# Designing an antibody against a *Bacteroides* replicative DNA helicase

The target is the replicative DNA helicase from *Bacteroides*, a member of the enzyme family that unwinds DNA so it can be copied. The sequence used here may be only one domain of it. The binder is an antibody Fv, made of a heavy chain (H:) and a light chain (L:).

Every structure and every outcome below comes from computation; nothing has been measured in a laboratory.

Target sequence: MSEIINPQDAELEEIILGSCLIESKAITLIADILRPEAFYNEKNLEIYATLQSMYRNGQKIDIITVKEELARRGKLEFIGGPYTLAHISGV

Starting design: VH: EVKLVESGGGLVQPGGSLTLSCATSGFTFSDYMMYWVRQTPEKRLEWVAYIYDLGILTYYSDAVKGRFTISRDNAKNTLFLQMSRLKSEDTAVYYCAREYRMRIDYWGQGTSVTVSS VL: DVVMTQTPLSLPVSLGDQASISCRSSQSLVLSGGVTYLHWYLQKPGQSPKLLIYKVSNRASGVPDRFSGSGSGTDFTLKISRVEAEDLGVYFCSQQLRLHTVTFGGGTKLEIK

Backbone model:
Amino acid sequence: MSEIINPQDAELEEIILGSCLIESKAITLIADILRPEAFYNEKNLEIYATLQSMYRNGQKIDIITVKEELARRGKLEFIGGPYTLAHISGV
Amino acid sequence: EVKLVESGGGLVQPGGSLTLSCATSGFTFSDYMMYWVRQTPEKRLEWVAYIYDLGILTYYSDAVKGRFTISRDNAKNTLFLQMSRLKSEDTAVYYCAREYRMRIDYWGQGTSVTVSS
Amino acid sequence: DVVMTQTPLSLPVSLGDQASISCRSSQSLVLSGGVTYLHWYLQKPGQSPKLLIYKVSNRASGVPDRFSGSGSGTDFTLKISRVEAEDLGVYFCSQQLRLHTVTFGGGTKLEIK
């Protein structure tokens, strides 16, 4: 299962994350299929792990709330700041 | 008051197994990622394992990978470390540690593990 | 692998002295965006470590302003302007270039002459 849809392609990783930031229902389609370990880029892995946590905790998911949750975790600067999320959402 | 209380340490023979527990209180445990960190007899600090808030994603140092398992029970506010195939170099004080904003902000008192013939 | 080297291993002082502790990394600790996850911990006798300074120069809650951290790249310093008895113990620096891998320095014992 995980290896069939494993996003080893950096562009694919960003498309998956961008979809989750723009479309609130995207995470519901992939949460049970895609594990965070499937991401090769460590920053993308952290963003997805955050999305997965927000989803399972019933939190609203959009670019603003994800930015706020990454900041609460102190990981926003690690992933490259708000610029990274803006970039990913534009793909 | 944030409290982290480790237990389960003791004397074990090489090749043996031991499970450490860390009871937490004074904060919302399920909001935090957690570490196990050990202090060797030479007083060096070494990270052992890391676990995300959901308990699904985990990481291990190379020294323990394949032998140790970190886990958590968020309903019981408890962190665990299952240790197997213990070696003399695993002898240390093991600390439960809370990660916050890319640092460790609270450490437990530690529990001593001695691996000796 | 990042190697963290602390000097000195032991620092004898008189109360009221200034103290300076060095931490050097084998690689630059500056991440993209300029952030550096270099932290300092104090382990007082018989106690577990406690966070003292985070991200090079930020004091943790409750830490007196006699403690200051500085440095960049590979070289970092912790200074104590007037050593008090409660400052005695072992100081550790730590680094995180990677998200969940923490490497500690070997420690510096601050003790009375």

## The starting pose

Numbering runs sequentially along each chain as shown. Binder residues carry an H: or L: prefix, and target residues have none.

The modelled antibody sits on a mostly helical patch of the target that is rich in charge. Glu42, Glu46 and Glu77 supply negative charge, while Arg72, Arg73 and Lys75 supply positive charge. Phe78 offers an exposed aromatic surface, and Gly74 lies in a loop.

CDR-H2 makes much of the heavy-chain contact. H:Tyr52 hydrogen-bonds to Glu46 and rests against Ala49, H:Asp53 pairs with Arg73 and hydrogen-bonds to Ser53, H:Leu54 nestles among Gln52, Ser53 and Arg56, and H:Leu57 covers Pro36 and Glu37. In CDR-H3, H:Arg101 lies against Gly74 and H:Met102 touches Lys75 and Phe78. On the light chain, L:Arg98 forms a salt bridge with Glu42, while L:Leu99, L:Leu31 and L:Tyr37 gather around Phe78.

Each candidate below changes the template, meaning the best design so far.

## CDR-L1 and the tip of CDR-H3

The first candidate carries L:Leu31→Pro, in CDR-L1. Computed binding stays level, so the template is unchanged. The leucine leans on Phe78, and the proline makes no lasting contact with the target. L:Tyr37 also loses its contact with Glu77. The likely reading is that this leucine contact contributes little by itself.

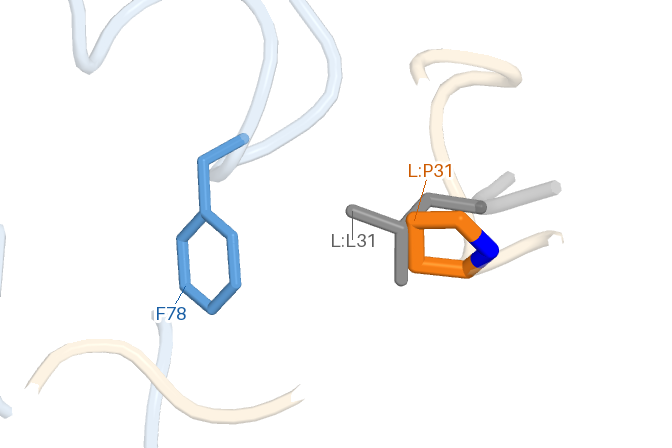
Close-up of L:Leu31→Pro with target residue Phe78; the old side chain is gray, the new one orange and the target blue. Each close-up shows one of several predicted models, with close polar atoms joined by dashes; the description keeps to bonds found in a majority of the models.

Another candidate combines H:Met102→Arg + L:Val35→Phe, in CDR-H3 and CDR-L1. The prediction is a tie, and neither mutation is kept. The methionine's contact with Lys75 and Phe78 gives way to a glancing touch on Arg73, Gly74 and Phe78, while L:Phe35 stays against Glu77 as the valine did. Elsewhere, H:Tyr52 gains a hydrogen bond to Lys75, but L:Ser32 loses its bond to Lys43. Gains and losses may cancel, though the pair cannot be separated.

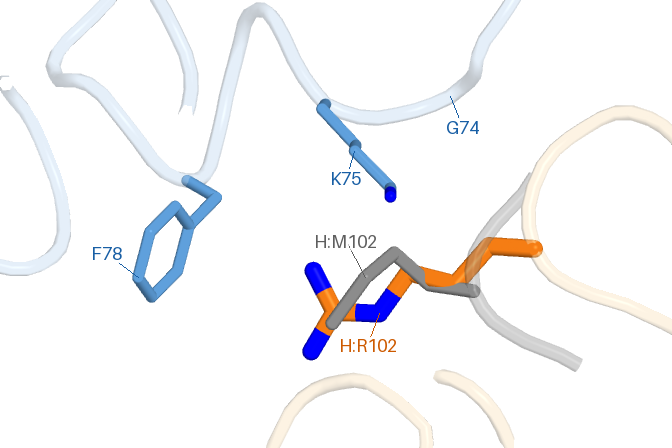
Close-up of H:Met102→Arg with target residues Gly74, Lys75 and Phe78.

The CDR-H3 mutation H:Arg101→Gln brings a predicted gain, and it is carried forward into the template. The arginine only lies against Gly74. The glutamine side chain hydrogen-bonds to the backbone of Arg72 and rests on Arg73 and Gly74. Some light-chain contacts around Glu42, Glu77 and Phe78 are lost in exchange. A plausible reason is charge: a neutral, polar side chain suits a spot beside Arg72 and Arg73 better than another positive one.

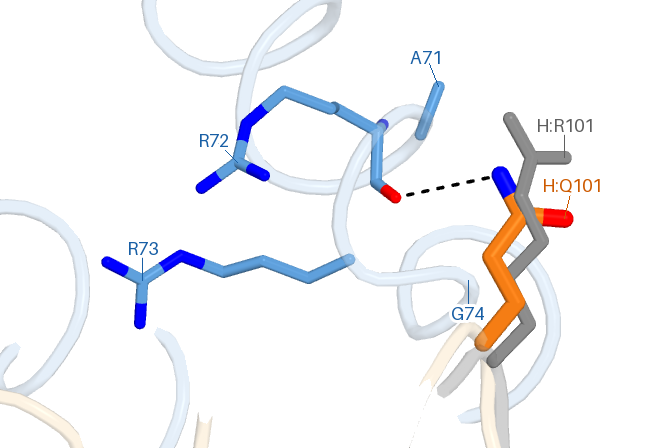
Close-up of H:Arg101→Gln with target residues Ala71, Arg72, Arg73 and Gly74.

## Along CDR-H2

Next is H:Asp53→Ser. It is expected to be a much weaker binder, and the template keeps its aspartate. That aspartate forms a salt bridge with Arg73 and a hydrogen bond to Ser53. The model does not place the serine reliably, so its new contacts can't be read. Still, serine has no charge to offer Arg73, which probably accounts for much of the loss.

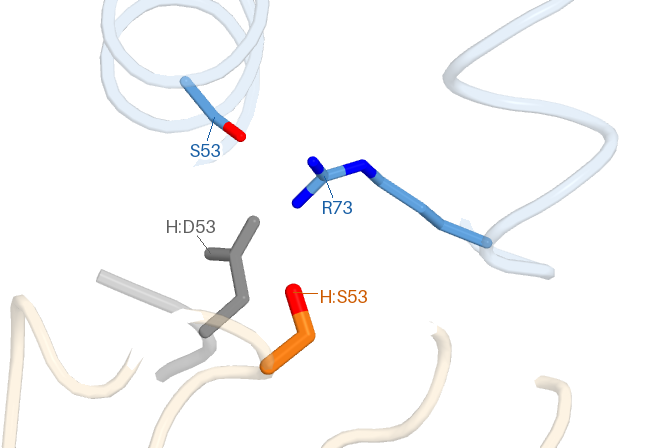
Close-up of H:Asp53→Ser with target residues Ser53 and Arg73.

H:Tyr52→Arg + L:Ser32→Leu changes one residue in CDR-H2 and one in CDR-L1. Computed binding goes down sharply, and both are dropped. H:Tyr52 gives up its hydrogen bond to Glu46 and its contact with Ala49. The arginine does pair with Glu46, but it also sits near the like-charged Arg73, which may offset that benefit. L:Leu32 merely grazes Lys43, where the serine had a hydrogen bond. The two mutations share the blame, since this candidate can't divide it.

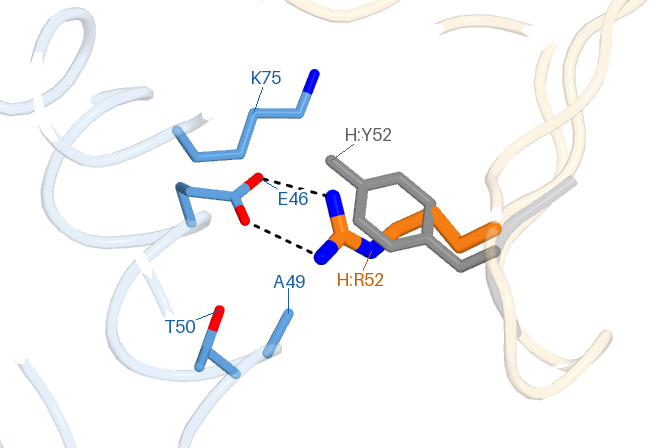
Close-up of H:Tyr52→Arg with target residues Glu46, Ala49, Thr50 and Lys75.

H:Tyr59→Leu sits farther along CDR-H2. Predicted affinity is essentially unchanged, and the template stays as it was. The tyrosine has only a light touch on Leu45, and the leucine has no stable contact at all. Other residues shift: H:Met102 meets Phe78 and H:Glu99 pairs with Lys75, while H:Gln101 loses its hydrogen bond to the backbone of Arg72. Position 59 is probably too far out for its side chain to matter much.

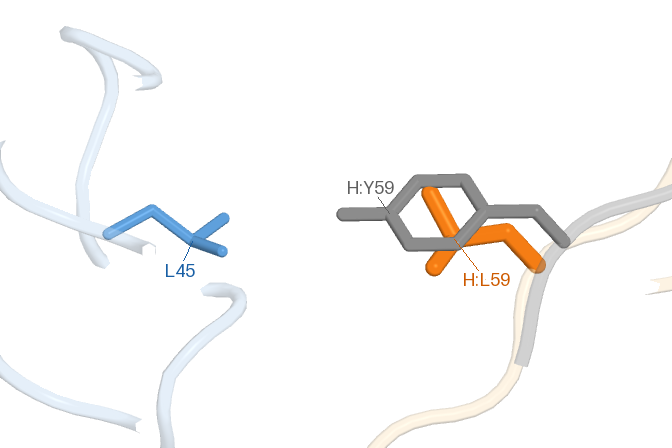
Close-up of H:Tyr59→Leu with target residue Leu45.

With H:Leu57→Ile, the model shows a predicted loss, so the leucine remains. In the template it lies against Glu37; the isoleucine reaches Pro36 and Ala49 instead. H:Gln101 loses its contacts with Arg72 and Arg73, even as H:Glu99 gains a salt bridge with Lys75. The two side chains are equally greasy, so the difference may lie in isoleucine's branched shape.

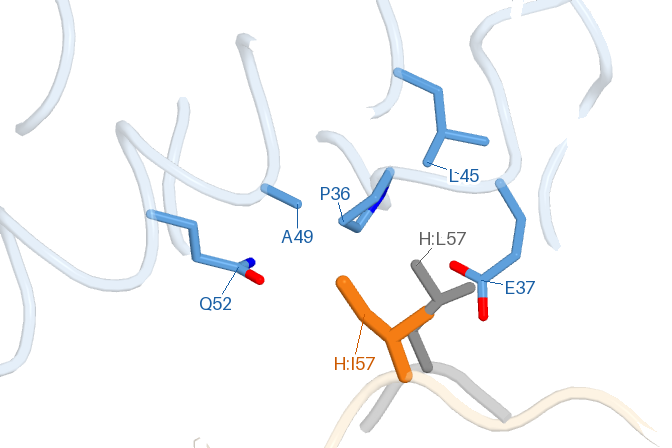
Close-up of H:Leu57→Ile with target residues Pro36, Glu37, Leu45, Ala49 and Gln52.

H:Tyr52→Trp + H:Asp53→Tyr replaces two neighbors at once. This pair is predicted to diminish binding severely, and neither mutation is retained. The template residues bond to Glu46, Ser53 and Arg73, but neither replacement settles into a position the model trusts. The new contacts therefore explain nothing directly. What is certain is that the pair removes the negative charge facing Arg73, a likely part of the cost.

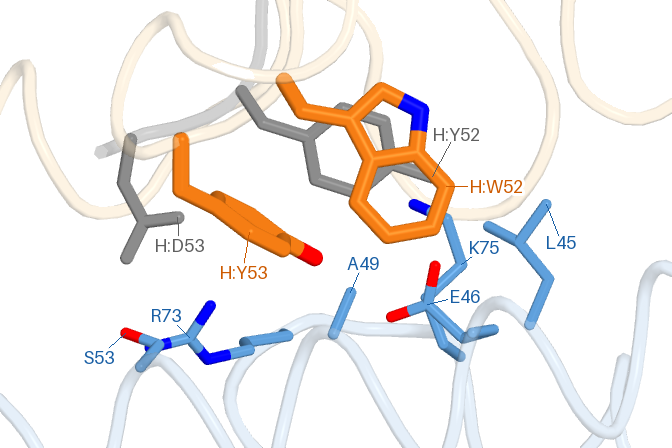
Close-up of H:Tyr52→Trp + H:Asp53→Tyr with target residues Leu45, Glu46, Ala49, Ser53, Arg73 and Lys75.

The mutation H:Leu54→Tyr also falls in CDR-H2. It is expected to be a weaker binder, and the template is kept. The leucine fits among Gln52, Ser53 and Arg56, whereas the tyrosine keeps only Ser53. H:Asp31 and H:Glu99 gain salt bridges with Arg72 and Lys75, yet the overall prediction still falls. The larger aromatic ring is probably too bulky for the leucine's place.

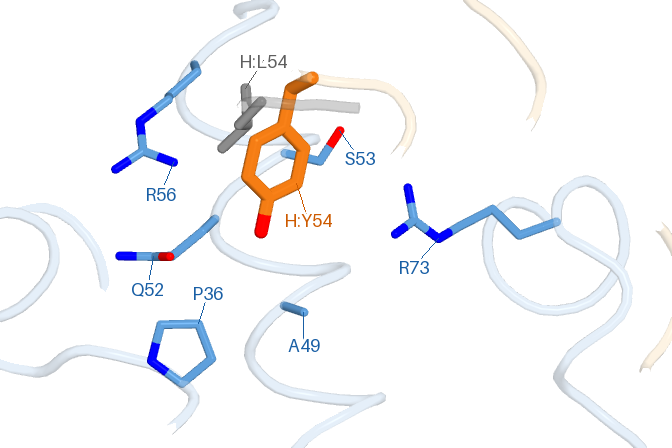
Close-up of H:Leu54→Tyr with target residues Pro36, Ala49, Gln52, Ser53, Arg56 and Arg73.

H:Asp53→Gln + H:Tyr59→His returns to two positions in the same loop. Computed binding drops heavily, and the template does not change. The glutamine still touches Arg73 but has neither the salt bridge nor the hydrogen bond to Ser53. The histidine finds no stable partner, just as leucine did not at position 59. Loss of the negative charge at position 53 is the likelier cause, although the histidine was never tried alone.

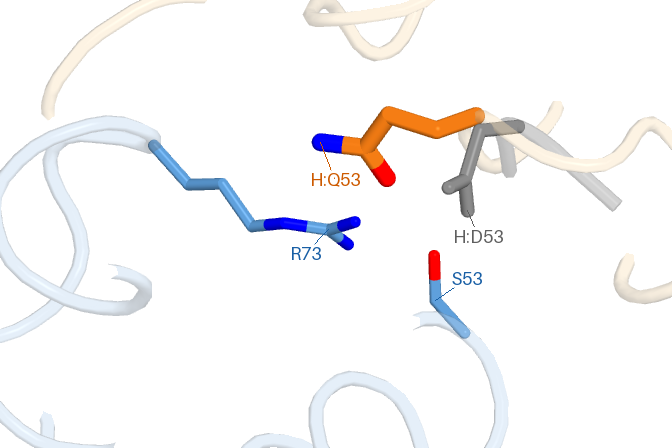
Close-up of H:Asp53→Gln with target residues Ser53 and Arg73.

## CDR-L3 and CDR-H2

L:Leu99→Glu, in CDR-L3, gives a large predicted loss, and the leucine stays. It covers Glu46, Lys75 and Phe78. The glutamate forms a salt bridge with Lys75, but it also sits close to Glu46, which carries the same charge, and it no longer covers Phe78. That repulsion, with the loss of greasy contact, probably outweighs the new salt bridge.

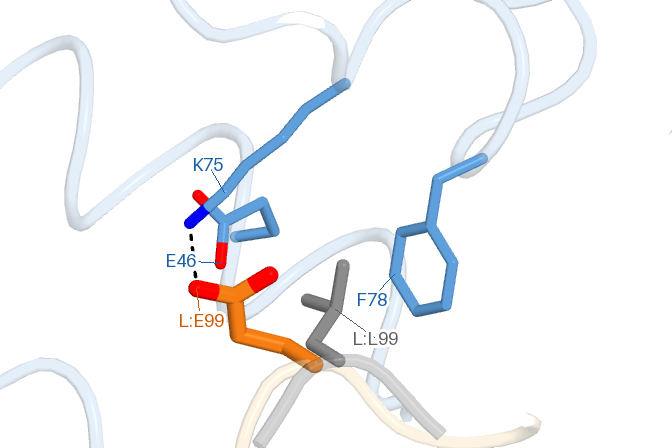
Close-up of L:Leu99→Glu with target residues Glu46, Lys75 and Phe78.

H:Leu57→Lys revisits CDR-H2. The model expects a far weaker binder, so this mutation is rejected. The lysine still lies against Glu37, as the leucine does, and several neighbors even gain contacts: H:Ile56 reaches Ala49 and Gln52, and H:Glu99 pairs with Lys75. The contact list thus doesn't explain the drop. One possibility is the cost of putting a charged side chain where a greasy one sat, since no salt bridge to Glu37 appears.

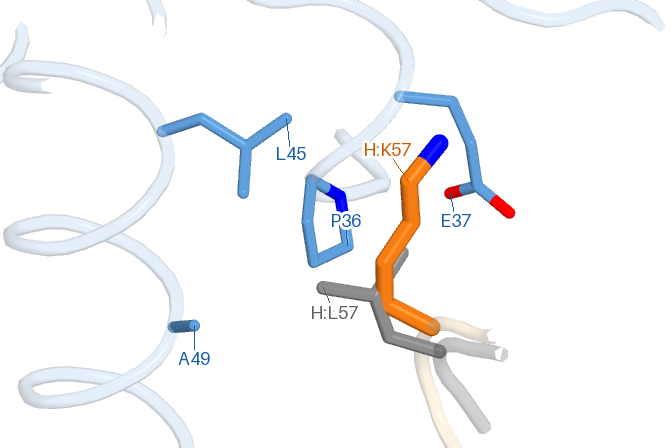
Close-up of H:Leu57→Lys with target residues Pro36, Glu37, Leu45 and Ala49.

L:Arg98→Trp changes the residue beside L:Leu99. Predicted affinity decreases, and the arginine is kept. It holds Glu42 through a salt bridge; the tryptophan only brushes the same residue. H:Gln101 also loses its contact with Arg73. Tryptophan is large but uncharged, so it can't replace the attraction between arginine and glutamate.

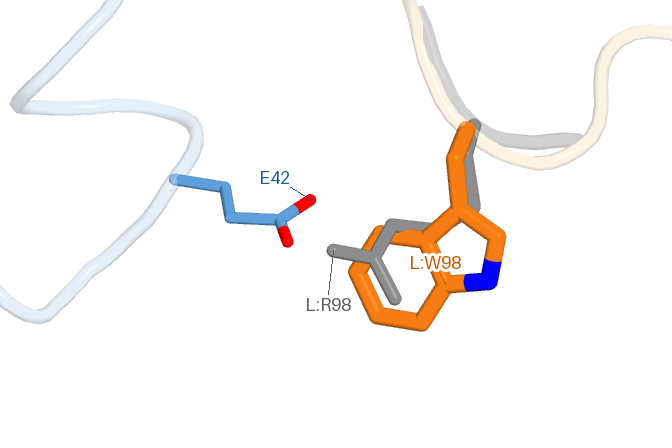
Close-up of L:Arg98→Trp with target residue Glu42.

H:Tyr52→Phe removes a single hydroxyl group from CDR-H2. It is predicted to diminish binding strongly, and the template keeps the tyrosine. The phenylalanine still rests on Ala49 but loses both the hydrogen bond to Glu46 and the contact with it. H:Gln101 lets go of Arg72 and Arg73 too, while H:Asp31 gains a salt bridge with Arg72. The missing hydroxyl is the most direct explanation, because the aromatic ring itself is preserved.

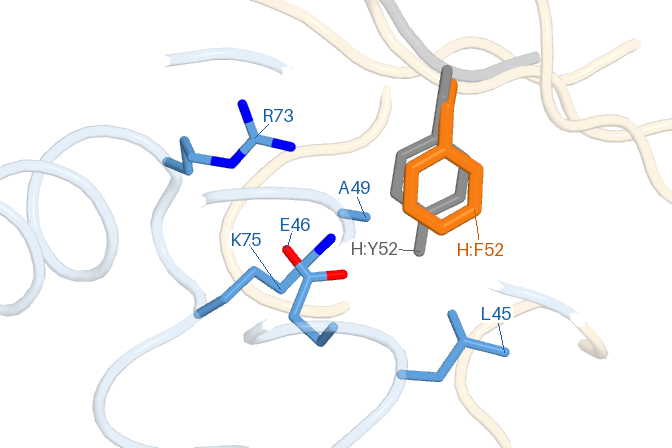
Close-up of H:Tyr52→Phe with target residues Leu45, Glu46, Ala49, Arg73 and Lys75.

## CDR-H1, CDR-L1 and CDR-H3

In CDR-H1, H:Asp31→Lys is predicted to boost binding, and it joins H:Arg101→Gln in the template. The aspartate makes only slight contact with Arg72. With lysine in place, the binder's own backbone at position 31 hydrogen-bonds to Arg72, and the backbone of L:Leu99 does the same with Glu42. By charge alone, lysine looks like a poor neighbor for Arg72, and the contacts don't show why its side chain helps.

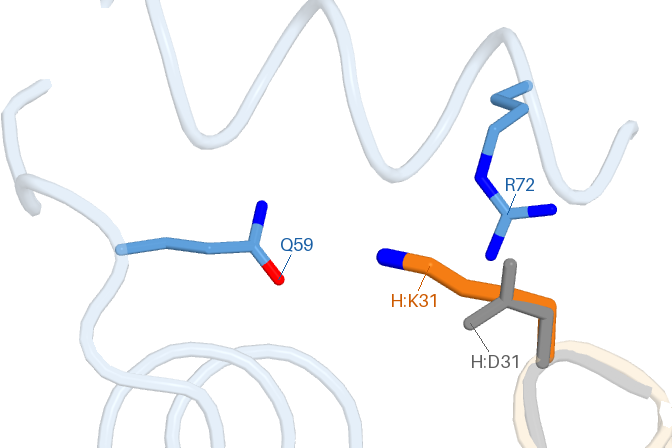
Close-up of H:Asp31→Lys with target residues Gln59 and Arg72.

L:Val35→Ile is a small change in CDR-L1. Computed binding holds steady, so the valine stays. Both side chains rest against Glu77, and no other contact changes. The extra carbon seems to add nothing useful.

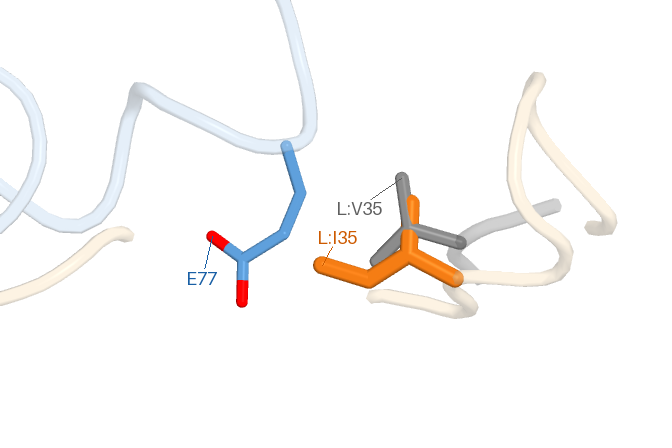
Close-up of L:Val35→Ile with target residue Glu77.

H:Met102→Ile + L:Tyr37→Phe joins CDR-H3 and CDR-L1. The pair is expected to be a stronger binder, and both mutations enter the template. H:Ile102 keeps the methionine's contact with Lys75. L:Tyr37 lies against Phe78, while L:Phe37 just reaches Gly74. Elsewhere, the backbone of H:Ile56 hydrogen-bonds to Arg35 and the L:Ser32 side chain bonds to the backbone of Phe78, but L:Val35 loses Glu77 and L:Leu99 loses its bond to Glu42. These mixed changes give no clear reason, and the credit belongs to the pair.

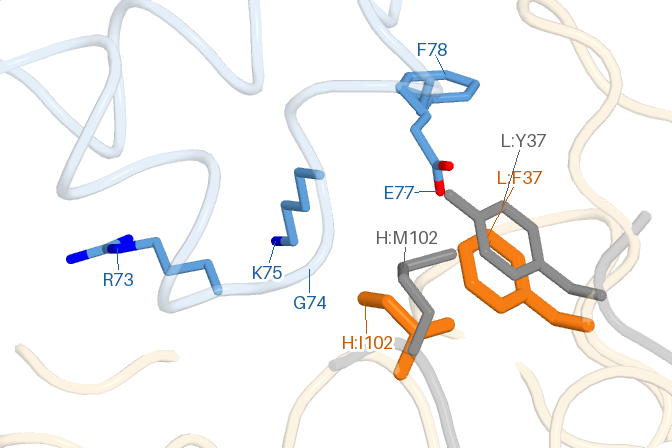
Close-up of H:Met102→Ile + L:Tyr37→Phe with target residues Arg73, Gly74, Lys75, Glu77 and Phe78.

## The resulting design

The best design carries H:Asp31→Lys, H:Arg101→Gln, H:Met102→Ile and L:Tyr37→Phe. It is predicted to bind far better than the starting design, in a pose the model holds with confidence.

Final design: VH: EVKLVESGGGLVQPGGSLTLSCATSGFTFSKYMMYWVRQTPEKRLEWVAYIYDLGILTYYSDAVKGRFTISRDNAKNTLFLQMSRLKSEDTAVYYCAREYQIRIDYWGQGTSVTVSS VL: DVVMTQTPLSLPVSLGDQASISCRSSQSLVLSGGVTFLHWYLQKPGQSPKLLIYKVSNRASGVPDRFSGSGSGTDFTLKISRVEAEDLGVYFCSQQLRLHTVTFGGGTKLEIK

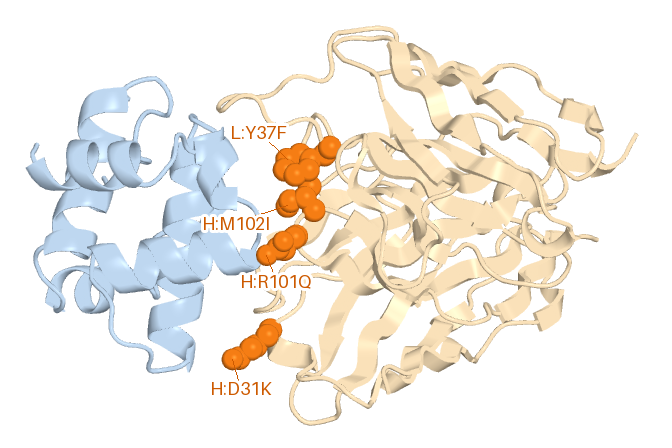
The whole final complex, with the target in pale blue, the binder in pale orange and the side chains that differ from the start as orange spheres.

## What this target wants from a binder

The predictions favor a CDR-H2 that stays largely as it began. Position H:52 wants tyrosine, with both its ring and its hydroxyl: phenylalanine alone loses heavily, and arginine and tryptophan fail in combinations. Position H:53 wants a negative charge for Arg73. Serine alone is costly, and the pairs containing glutamine or tyrosine fare just as badly. Leucine is favored at H:54 over tyrosine, and at H:57 over isoleucine and, more strongly, lysine. H:59 tolerates leucine.

In CDR-L3, the model prefers a positive charge at L:98 to meet Glu42, and a greasy side chain at L:99 to cover Phe78. A negative charge at L:99 is best avoided, because Glu46 is close by.

Near Arg72 and Arg73, neutral glutamine at H:101 is favored over arginine. Yet lysine at H:31 is also favored over aspartate, so a simple rule of avoiding positive charge there doesn't hold. Isoleucine at H:102 and phenylalanine at L:37 are supported only as a pair. CDR-L1 looks more forgiving at L:31, which accepts proline, and at L:35, which accepts isoleucine.

The broader lesson is that a new contact doesn't guarantee a better prediction. Several losing candidates gain a salt bridge to Lys75 while disturbing something that matters more. On this charged surface, the predictions favor protecting the well-matched partners first, then adjusting the residues around them.